The target is a DUF2799 domain-containing protein from Pseudoalteromonas.

Target sequence: MRYPIILLTLFLSACSSTETFITAEQCGTQNWKKLGYSSAMKGESIRIFDQVKKICNSQQAALAQPIFVDGYSDGLIEYCTFDNGFKIGESGLTSDSICPLELRKEFLAGYRQAKLIRDQTLAEMEREKRMRESMPNSANTPRSGNGN

Starting nanobody, numbered sequentially along the chain: QVQLQESGGGLVQAGGSLRLSCAASGSDLDEYSTGWYRQAPGKEREFVAGIDVLDATLYADSVKGRFTISRDNAKNTVYLQMNSLKPEDTAVYYCAVRSLPRSYYYLRREDLYTYWGQGTQVTVSS

Folding the sequences together gives this model.
């Protein structure tokens, strides 16, 4: 009973392992400017810094905050561009814009253009698929993983 | 488009208190750094207090310890609590916001604020 529980505990520990934004050891050694920049480039809200306020002591968080915020702003300038909006729209992701009002127009212009192209391409692929499937000798047998 | 409306100004005796409000419409203030500025007759507009997007605050030396800036996201309003008022605090008080989330080191940069309120008069009598 002890050994099966240990094996289940190891599996449960692996399932309960979540990526944290930072660890307590990192509070004194983190490159806050780089972390702010990369957070913006991943499309993360600036409020992700609230995790730093929870994990690090108040003095560490206070020293980190201005550095993180300025790095985040540098990332927003690069993230909130036409080109990156286009990249996000091409991938089929929904727009979850972190872009401030002054930069949002350029990002959305790229996003909407890419989304239009992507939607047209998918529509063309669906039409071609239906044309092939309407041929007289087309197989219509469903493929099932359970042997149906 | 952000629109800002200041309120809470008026006439108060020295040593008194006032609370100014800066209510926003058209966008949420939690996306902005907010600054309070003031301008006395015949003087240049000067920084009073600011709060960044992560709630770090900065105060002019002349008001430090007497004034407190805060934000209430539920009411979409930034406040300036002004205690121990002096005749030298007499001015028109303006709130302003900027969207790019620079650190509180930039709250003193008047040229970086995009949207400004119309101002509210504060008069402190002796």
């Amino acid at each position: 009973m002890r050994y099966p529980i240990i094996l289940l505990t190891l599996f449960l520990s692996a399932c309960s392992s979540t990526e944290t934004f930072i660890t307590a050891e990192q509070c004194g050694t983190q490159n806050w400017k780089k972390l702010g920049y990369s957070s913006a480039m991943k499309g993360e809200s600036i409020r992700i810094f609230d995790q730093v306020k929870k994990i690090c002591n108040s003095q560490q968080a206070a020293l980190a905050q201005p550095i993180f915020v300025d790095g985040y702003s540098d990332g927003l300038i690069e993230y909130c561009t036409f080109d990156n909006g286009f990249k996000i729209g091409e991938s089929g992701l929904t727009s979850d814009s972190i872009c401030p009002l002054e930069l949002r127009k350029e990002f959305l212009a790229g996003y909407r253009q890419a989304k239009l192209i992507r939607d047209q391409t998918l529509a063309e692929m669906e039409r071609e698929k239906r044309m092939r499937e309407s041929m007289p000798n087309s197989a219509n047998t469903p493929r099932s993983g359970n042997g149906n | 488009q952000v629109q800002l409306q200041e309120s809470g100004g008026g006439l108060v005796q020295a040593g008194g208190s006032l609370r100014l409000s800066c209510a926003a419409s058209g966008s949420d203030l939690d996306e902005y750094s907010t600054g309070w500025y003031r301008q006395a007759p015949g003087k240049e507009r000067e920084f009073v207090a600011g709060i960044d997007v992560l709630d770090a605050t900065l105060y002019a030396d002349s008001v430090k310890g007497r004034f407190t800036i805060s934000r209430d996201n539920a009411k979409n309003t930034v406040y300036l609590q002004m205690n121990s008022l002096k005749p030298e605090d007499t001015a028109v008080y303006y709130c302003a916001v900027r969207s790019l989330p620079r650190s509180y080191y930039y709250l003193r940069r008047e040229d970086l604020y995009t949207y400004w309120g119309q101002g509210t008069q504060v008069t402190v009598s002796s």

All structures and binding effects described here are predicted by computer, not measured in a lab.

The starting nanobody is our first template, and the first mutant combines L54->Y in CDR2 with S103->H in CDR3. L54 nestles among the target's I46, R47, F49, Q65 and V69, while S103 touches P66 and V69 and hydrogen bonds to D70. With both mutations in place, the binder is predicted to underperform the template by a wide margin. No reliable binding pose emerges. Either ring could be too bulky for its site, but this pair can't tell us which.

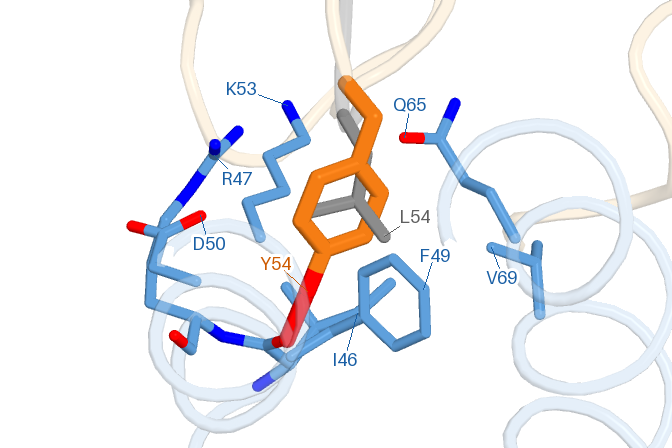
L54->Y beside the target's I46, R47, F49 and Q65, with the old side chain in gray, the new one in orange and target residues in blue. Dashes in these pictures mark polar contacts in a single prediction; the text goes by what most predictions agree on, which may be fewer bonds.

Next come Y104->V and Y115->W, both in CDR3. Y104 rests against the target's P66, and Y115 only grazes its L101 and E102. Predicted binding by this mutant surpasses that of the template. V104 makes no lasting contact, while W115 settles against L101. The broader ring may cover that leucine better, though neither mutation is tried alone, so the credit stays shared. Both go into the new template.

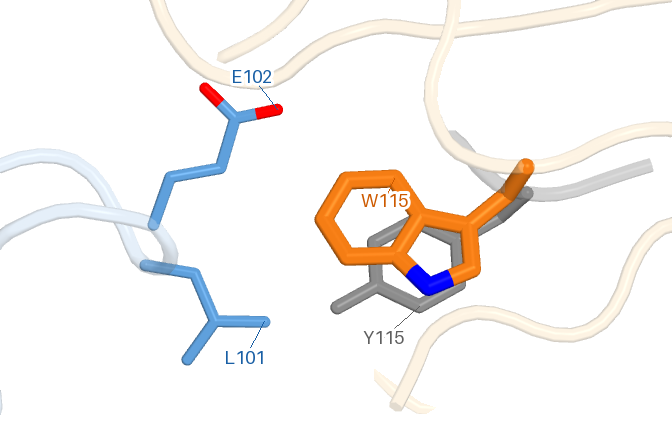
Y115->W near the target's L101 and E102.

R102->K changes a CDR3 arginine that leans on the target's S73, hydrogen bonds to it and forms a salt bridge with D74. If this mutant is tested, it should come out level with the template. The lysine still touches S73 but makes neither polar contact, which suggests that those bonds add little. The template keeps R102.

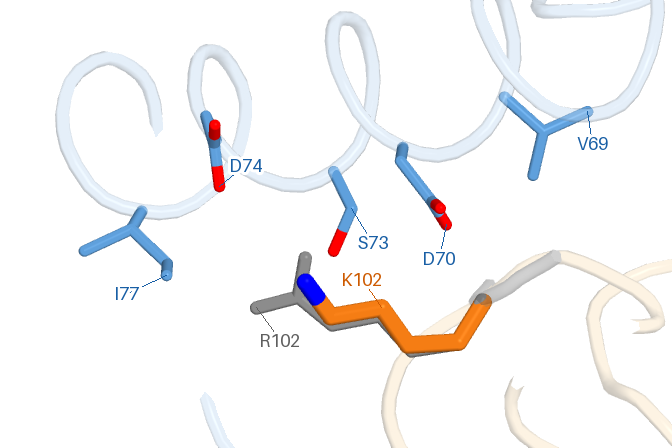
R102->K near the target's S73 and D74.

S103->F and Y106->G arrive together in CDR3. S103 sits against the target's P66 and hydrogen bonds to D70 through both backbone and side chain, and Y106 lies against that same aspartate. With this pair in place, the binder is expected to fall far short of the template. The model finds no convincing pose. Phenylalanine can't replace the serine's hydroxyl, and glycine removes a contact and may loosen the loop, so either could be responsible.

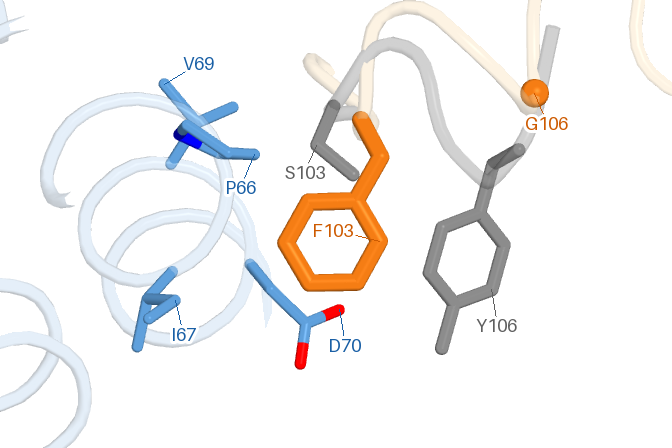
S103->F and Y106->G around the target's P66, V69 and D70.

P101->K replaces a CDR3 proline whose ring presses on the target's I46 and L76 and whose backbone hydrogen bonds to S73. The mutant's computed binding trails far behind the template's. The backbone bond survives, but both hydrophobic contacts vanish, as does a hydrogen bond from the binder's T114 to the target's E102. A flexible, charged chain is probably a poor substitute for a compact ring that both fills a greasy spot and stiffens the loop.

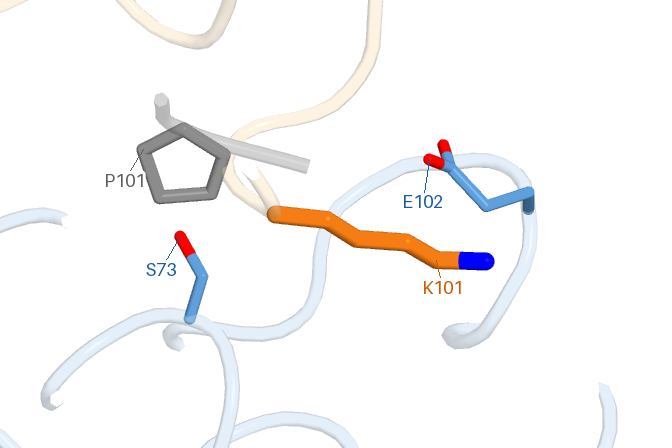
P101->K with the target's S73 and E102, the old binder laid onto the new pose.

S103->I changes, on its own, the serine that touches the target's P66 and bonds to D70. If tested, it should finish far behind the template. No dependable pose is found. Isoleucine branches right next to the backbone and can't hydrogen bond with its side chain, so it likely crowds the site while leaving D70 without a partner.

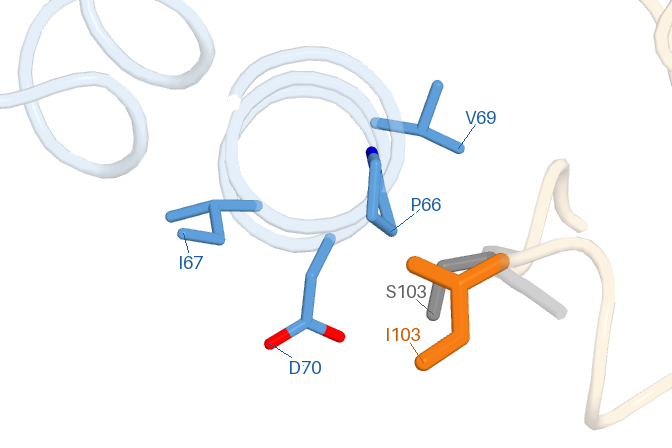
S103->I among the target's P66, I67, V69 and D70.

S103->N puts an amide at the same spot by the target's P66 and D70. With asparagine in place, the binder is predicted to match the template. N103 touches both residues and keeps a hydrogen bond to D70. Elsewhere, the binder's D55 gains a salt bridge to the target's R47, while its D52, L54 and R102 each lose a contact. A small polar side chain seems to be acceptable here, but with no gain, the serine stays.

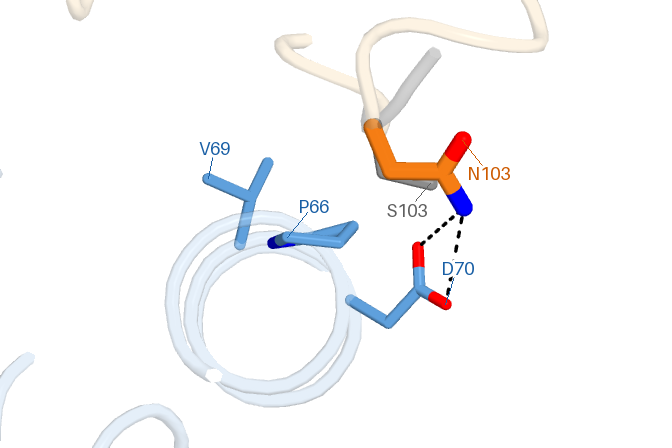
S103->N beside the target's P66, V69 and D70.

T114->S trims a methyl group from a CDR3 threonine that hydrogen bonds to the target's E102. Modelled binding by this mutant resembles that of the template. Serine makes the same bond, so the hydroxyl appears to do the work at this position. T114 is retained.

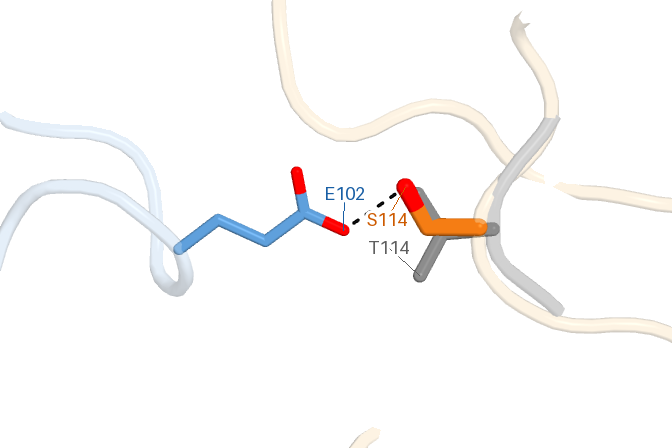
T114->S next to the target's E102.

S103->Y swaps the serine by the target's P66 and D70 for an aromatic residue that also carries a hydroxyl. In a test, this mutant should land far behind the template. It has no trustworthy pose. Tyrosine holds its hydroxyl at the far end of a large ring, so the site probably needs a polar group close to the backbone, with little bulk around it.

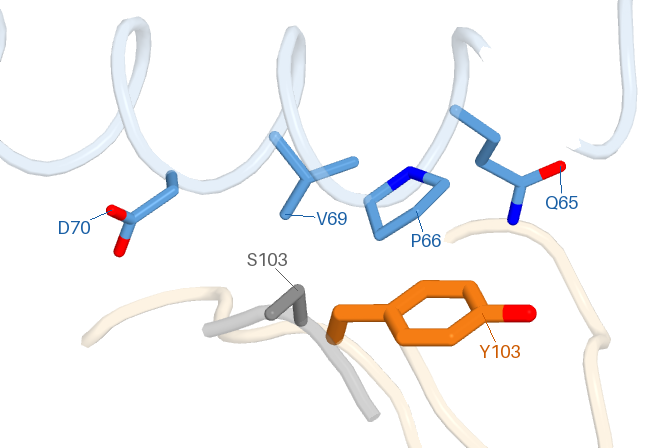
S103->Y near the target's Q65, P66, V69 and D70.

L54->W alters the CDR2 leucine that contacts the target's R47, F49, Q65 and V69 and makes backbone hydrogen bonds to K53 and Q65. With tryptophan in place, the binder is predicted to do far worse than the template. The model cannot place it with any confidence. Leucine seems to fill this space already, which would also fit the earlier double mutant containing L54->Y.

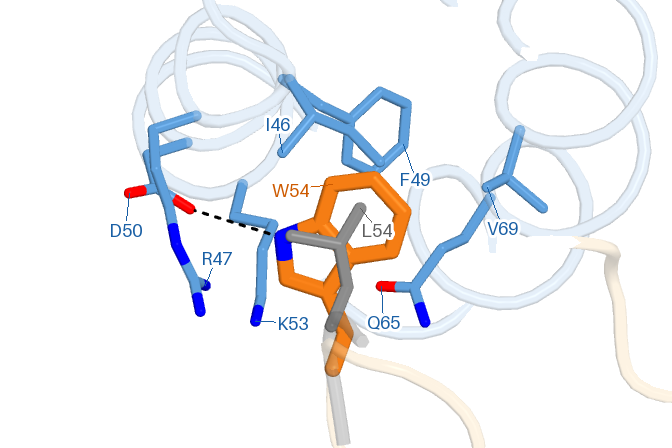
L54->W among the target's R47, F49, K53, Q65 and V69.

L100->F changes a CDR3 leucine whose only steady partner is the target's I77. Computed binding by the mutant exceeds that of the template. The phenylalanine reaches the target's S73, L76, I77, P100 and L103, and its backbone hydrogen bonds to E102. The binder's Y32 and S99 also pick up the target's L101, although D52, L54 and R102 each give up a contact. The ring apparently fills a largely hydrophobic hollow between helix and loop that leucine left partly empty. F100 joins the template.

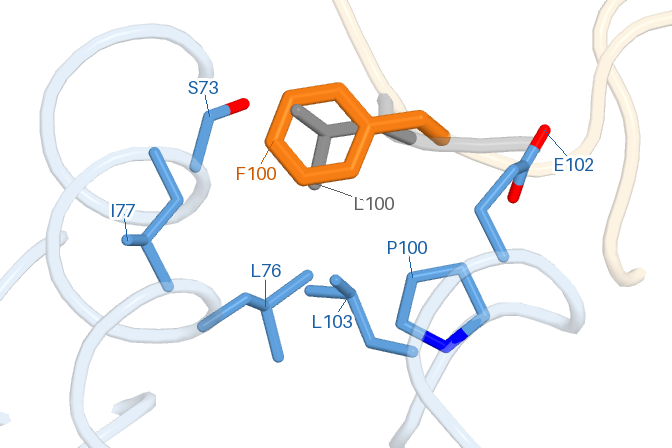
L100->F among the target's S73, L76, I77, P100 and L103.

The next mutant pairs F100->Y with S103->R. F100 occupies the hollow by the target's L76 and I77, and S103 touches P66 and makes a backbone bond to D70. If tested, the pair should come out far behind the template. No credible pose remains. Arginine could in principle pair with D70, but its size makes it suspect, given the other bulky residues tried there. Tyrosine may also push a hydroxyl into greasy surroundings, and the two effects can't be separated.

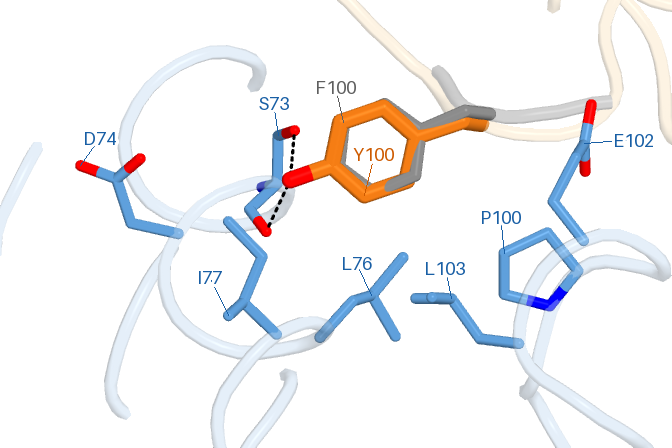
F100->Y near the target's S73, L76, I77, P100 and L103.

S27->D adds a negative charge in CDR1, where the serine only brushes the target's L101. With this mutation in place, the binder is expected to perform on a par with the template. D27 forms a salt bridge with the target's R104, but charges at the edge of an interface are often well hydrated already, so pairing them may yield little. The template keeps S27.

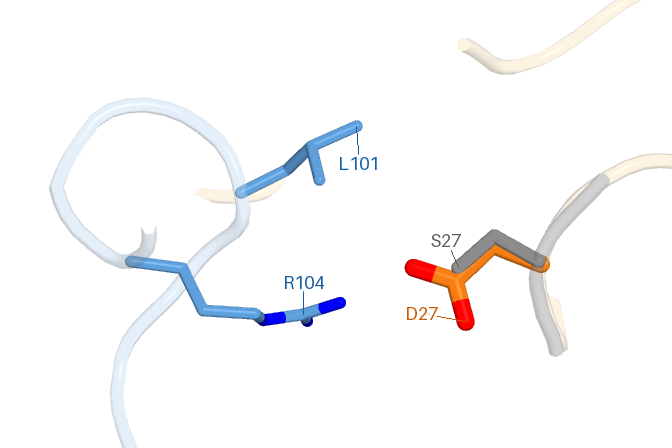
S27->D near the target's L101 and R104.

F100->N puts a small polar residue in place of the ring that touches the target's S73, L76, I77, P100 and L103. Predicted binding by this mutant lags the template's. Asparagine hydrogen bonds to S73 but loses all of the ring's packing, and the binder's S99 trades its bond to the target's L101 backbone for side-chain contacts with E102. One hydrogen bond seems too little to pay for emptying the hollow.

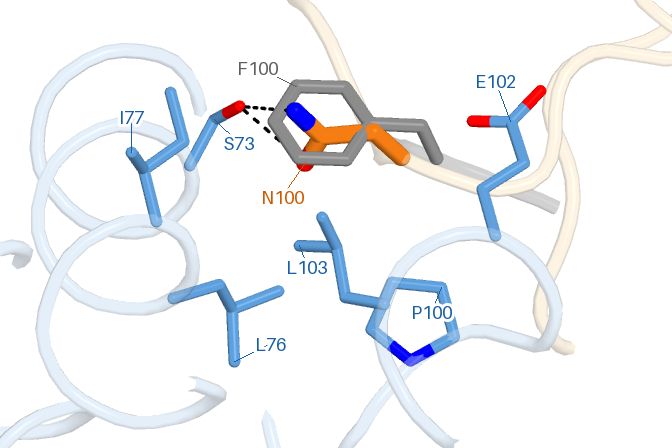
F100->N among the target's S73, L76, I77 and L103.

S99->K changes the neighboring CDR3 serine, which lies against the target's P100 and L101, hydrogen bonds to the L101 backbone and uses its own backbone to bond to E102. If this mutant is tested, it should come out behind the template. Lysine only rests against E102, with no salt bridge, and a regained bond from the binder's D52 to the target's Q65 doesn't make up the difference. The short serine probably lets the two loops lie close together.

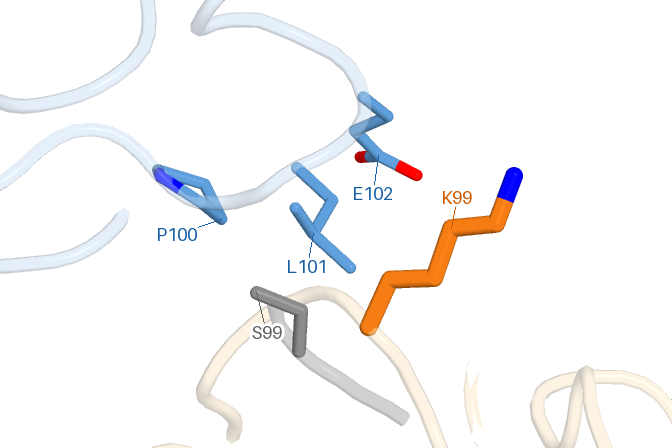
S99->K beside the target's P100, L101 and E102.

D55->S removes a CDR2 aspartate that forms a salt bridge with the target's R47. With serine in place, the binder is predicted to hold even with the template. S55 has no stable partner, while the binder's D30 gains a backbone hydrogen bond to R47. Either that compensates or the bridge was worth little to begin with. D55 stays.

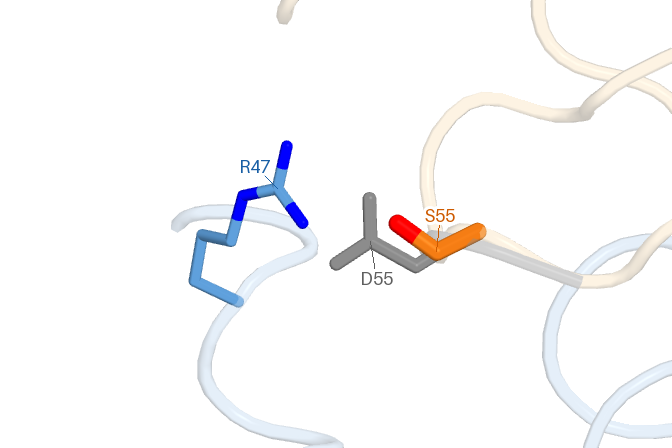
D55->S near the target's R47.

E110->P replaces a CDR3 glutamate that makes no persistent contact with the target. Modelled binding by this mutant surpasses that of the template. The proline makes no such contact either, and the changes appear in CDR1: D28 gains a backbone hydrogen bond to the target's R104, L29 meets L101 and E31 meets R47, while Y32 lets go of L101. Proline may steady CDR3 and shift how the binder sits, but the contacts don't establish a cause. The mutation is kept.

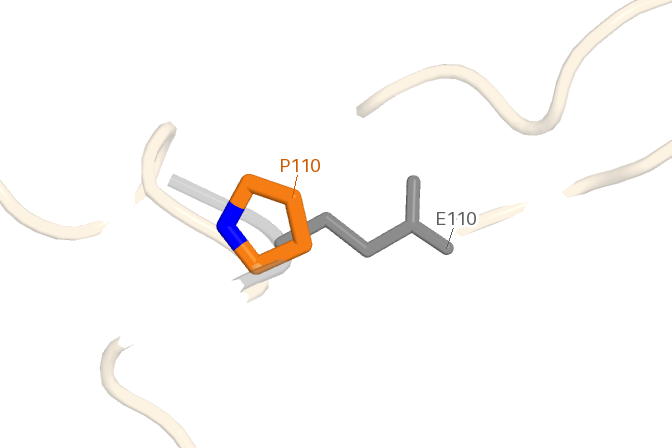
E110->P, with no target residue close enough to be drawn.

The best design carries L100->F, Y104->V, E110->P and Y115->W. It is predicted to bind far better than the starting nanobody, and its modelled interface is a confident one.

Final sequence: QVQLQESGGGLVQAGGSLRLSCAASGSDLDEYSTGWYRQAPGKEREFVAGIDVLDATLYADSVKGRFTISRDNAKNTVYLQMNSLKPEDTAVYYCAVRSFPRSVYYLRRPDLYTWWGQGTQVTVSS

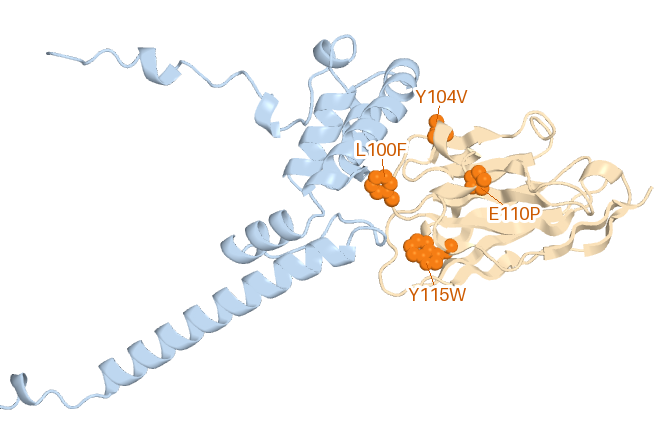
The whole final complex, with the target in pale blue, the binder in pale orange and the side chains that differ from the start as orange spheres.

For this target, the predictions favor a hydrophobic center built from CDR3. Binder position 100 does best with phenylalanine, which fills the hollow lined by the target's L76, I77, P100 and L103. Beside it, proline at 101 suits the target's I46, Y72 and L76. In CDR2, leucine at 54 fits among the target's I46, R47, F49 and Q65.

Around that center, the predictions favor small polar side chains: serine at 99 against the target's P100 to E102 loop, serine or asparagine at 103 for D70, and threonine or serine at 114 for E102. They also favor tryptophan at 115 over the target's L101, at least together with valine at 104, and proline at 110, away from the interface.

The modelled results argue against large rings at 54, bulky or greasy residues at 103, lysine at 99 or 101, and a small polar residue at 100. Salt bridges to the target's R47, D74 and R104 come and go with little predicted effect, so a close fit looks like a better investment than extra charge pairs.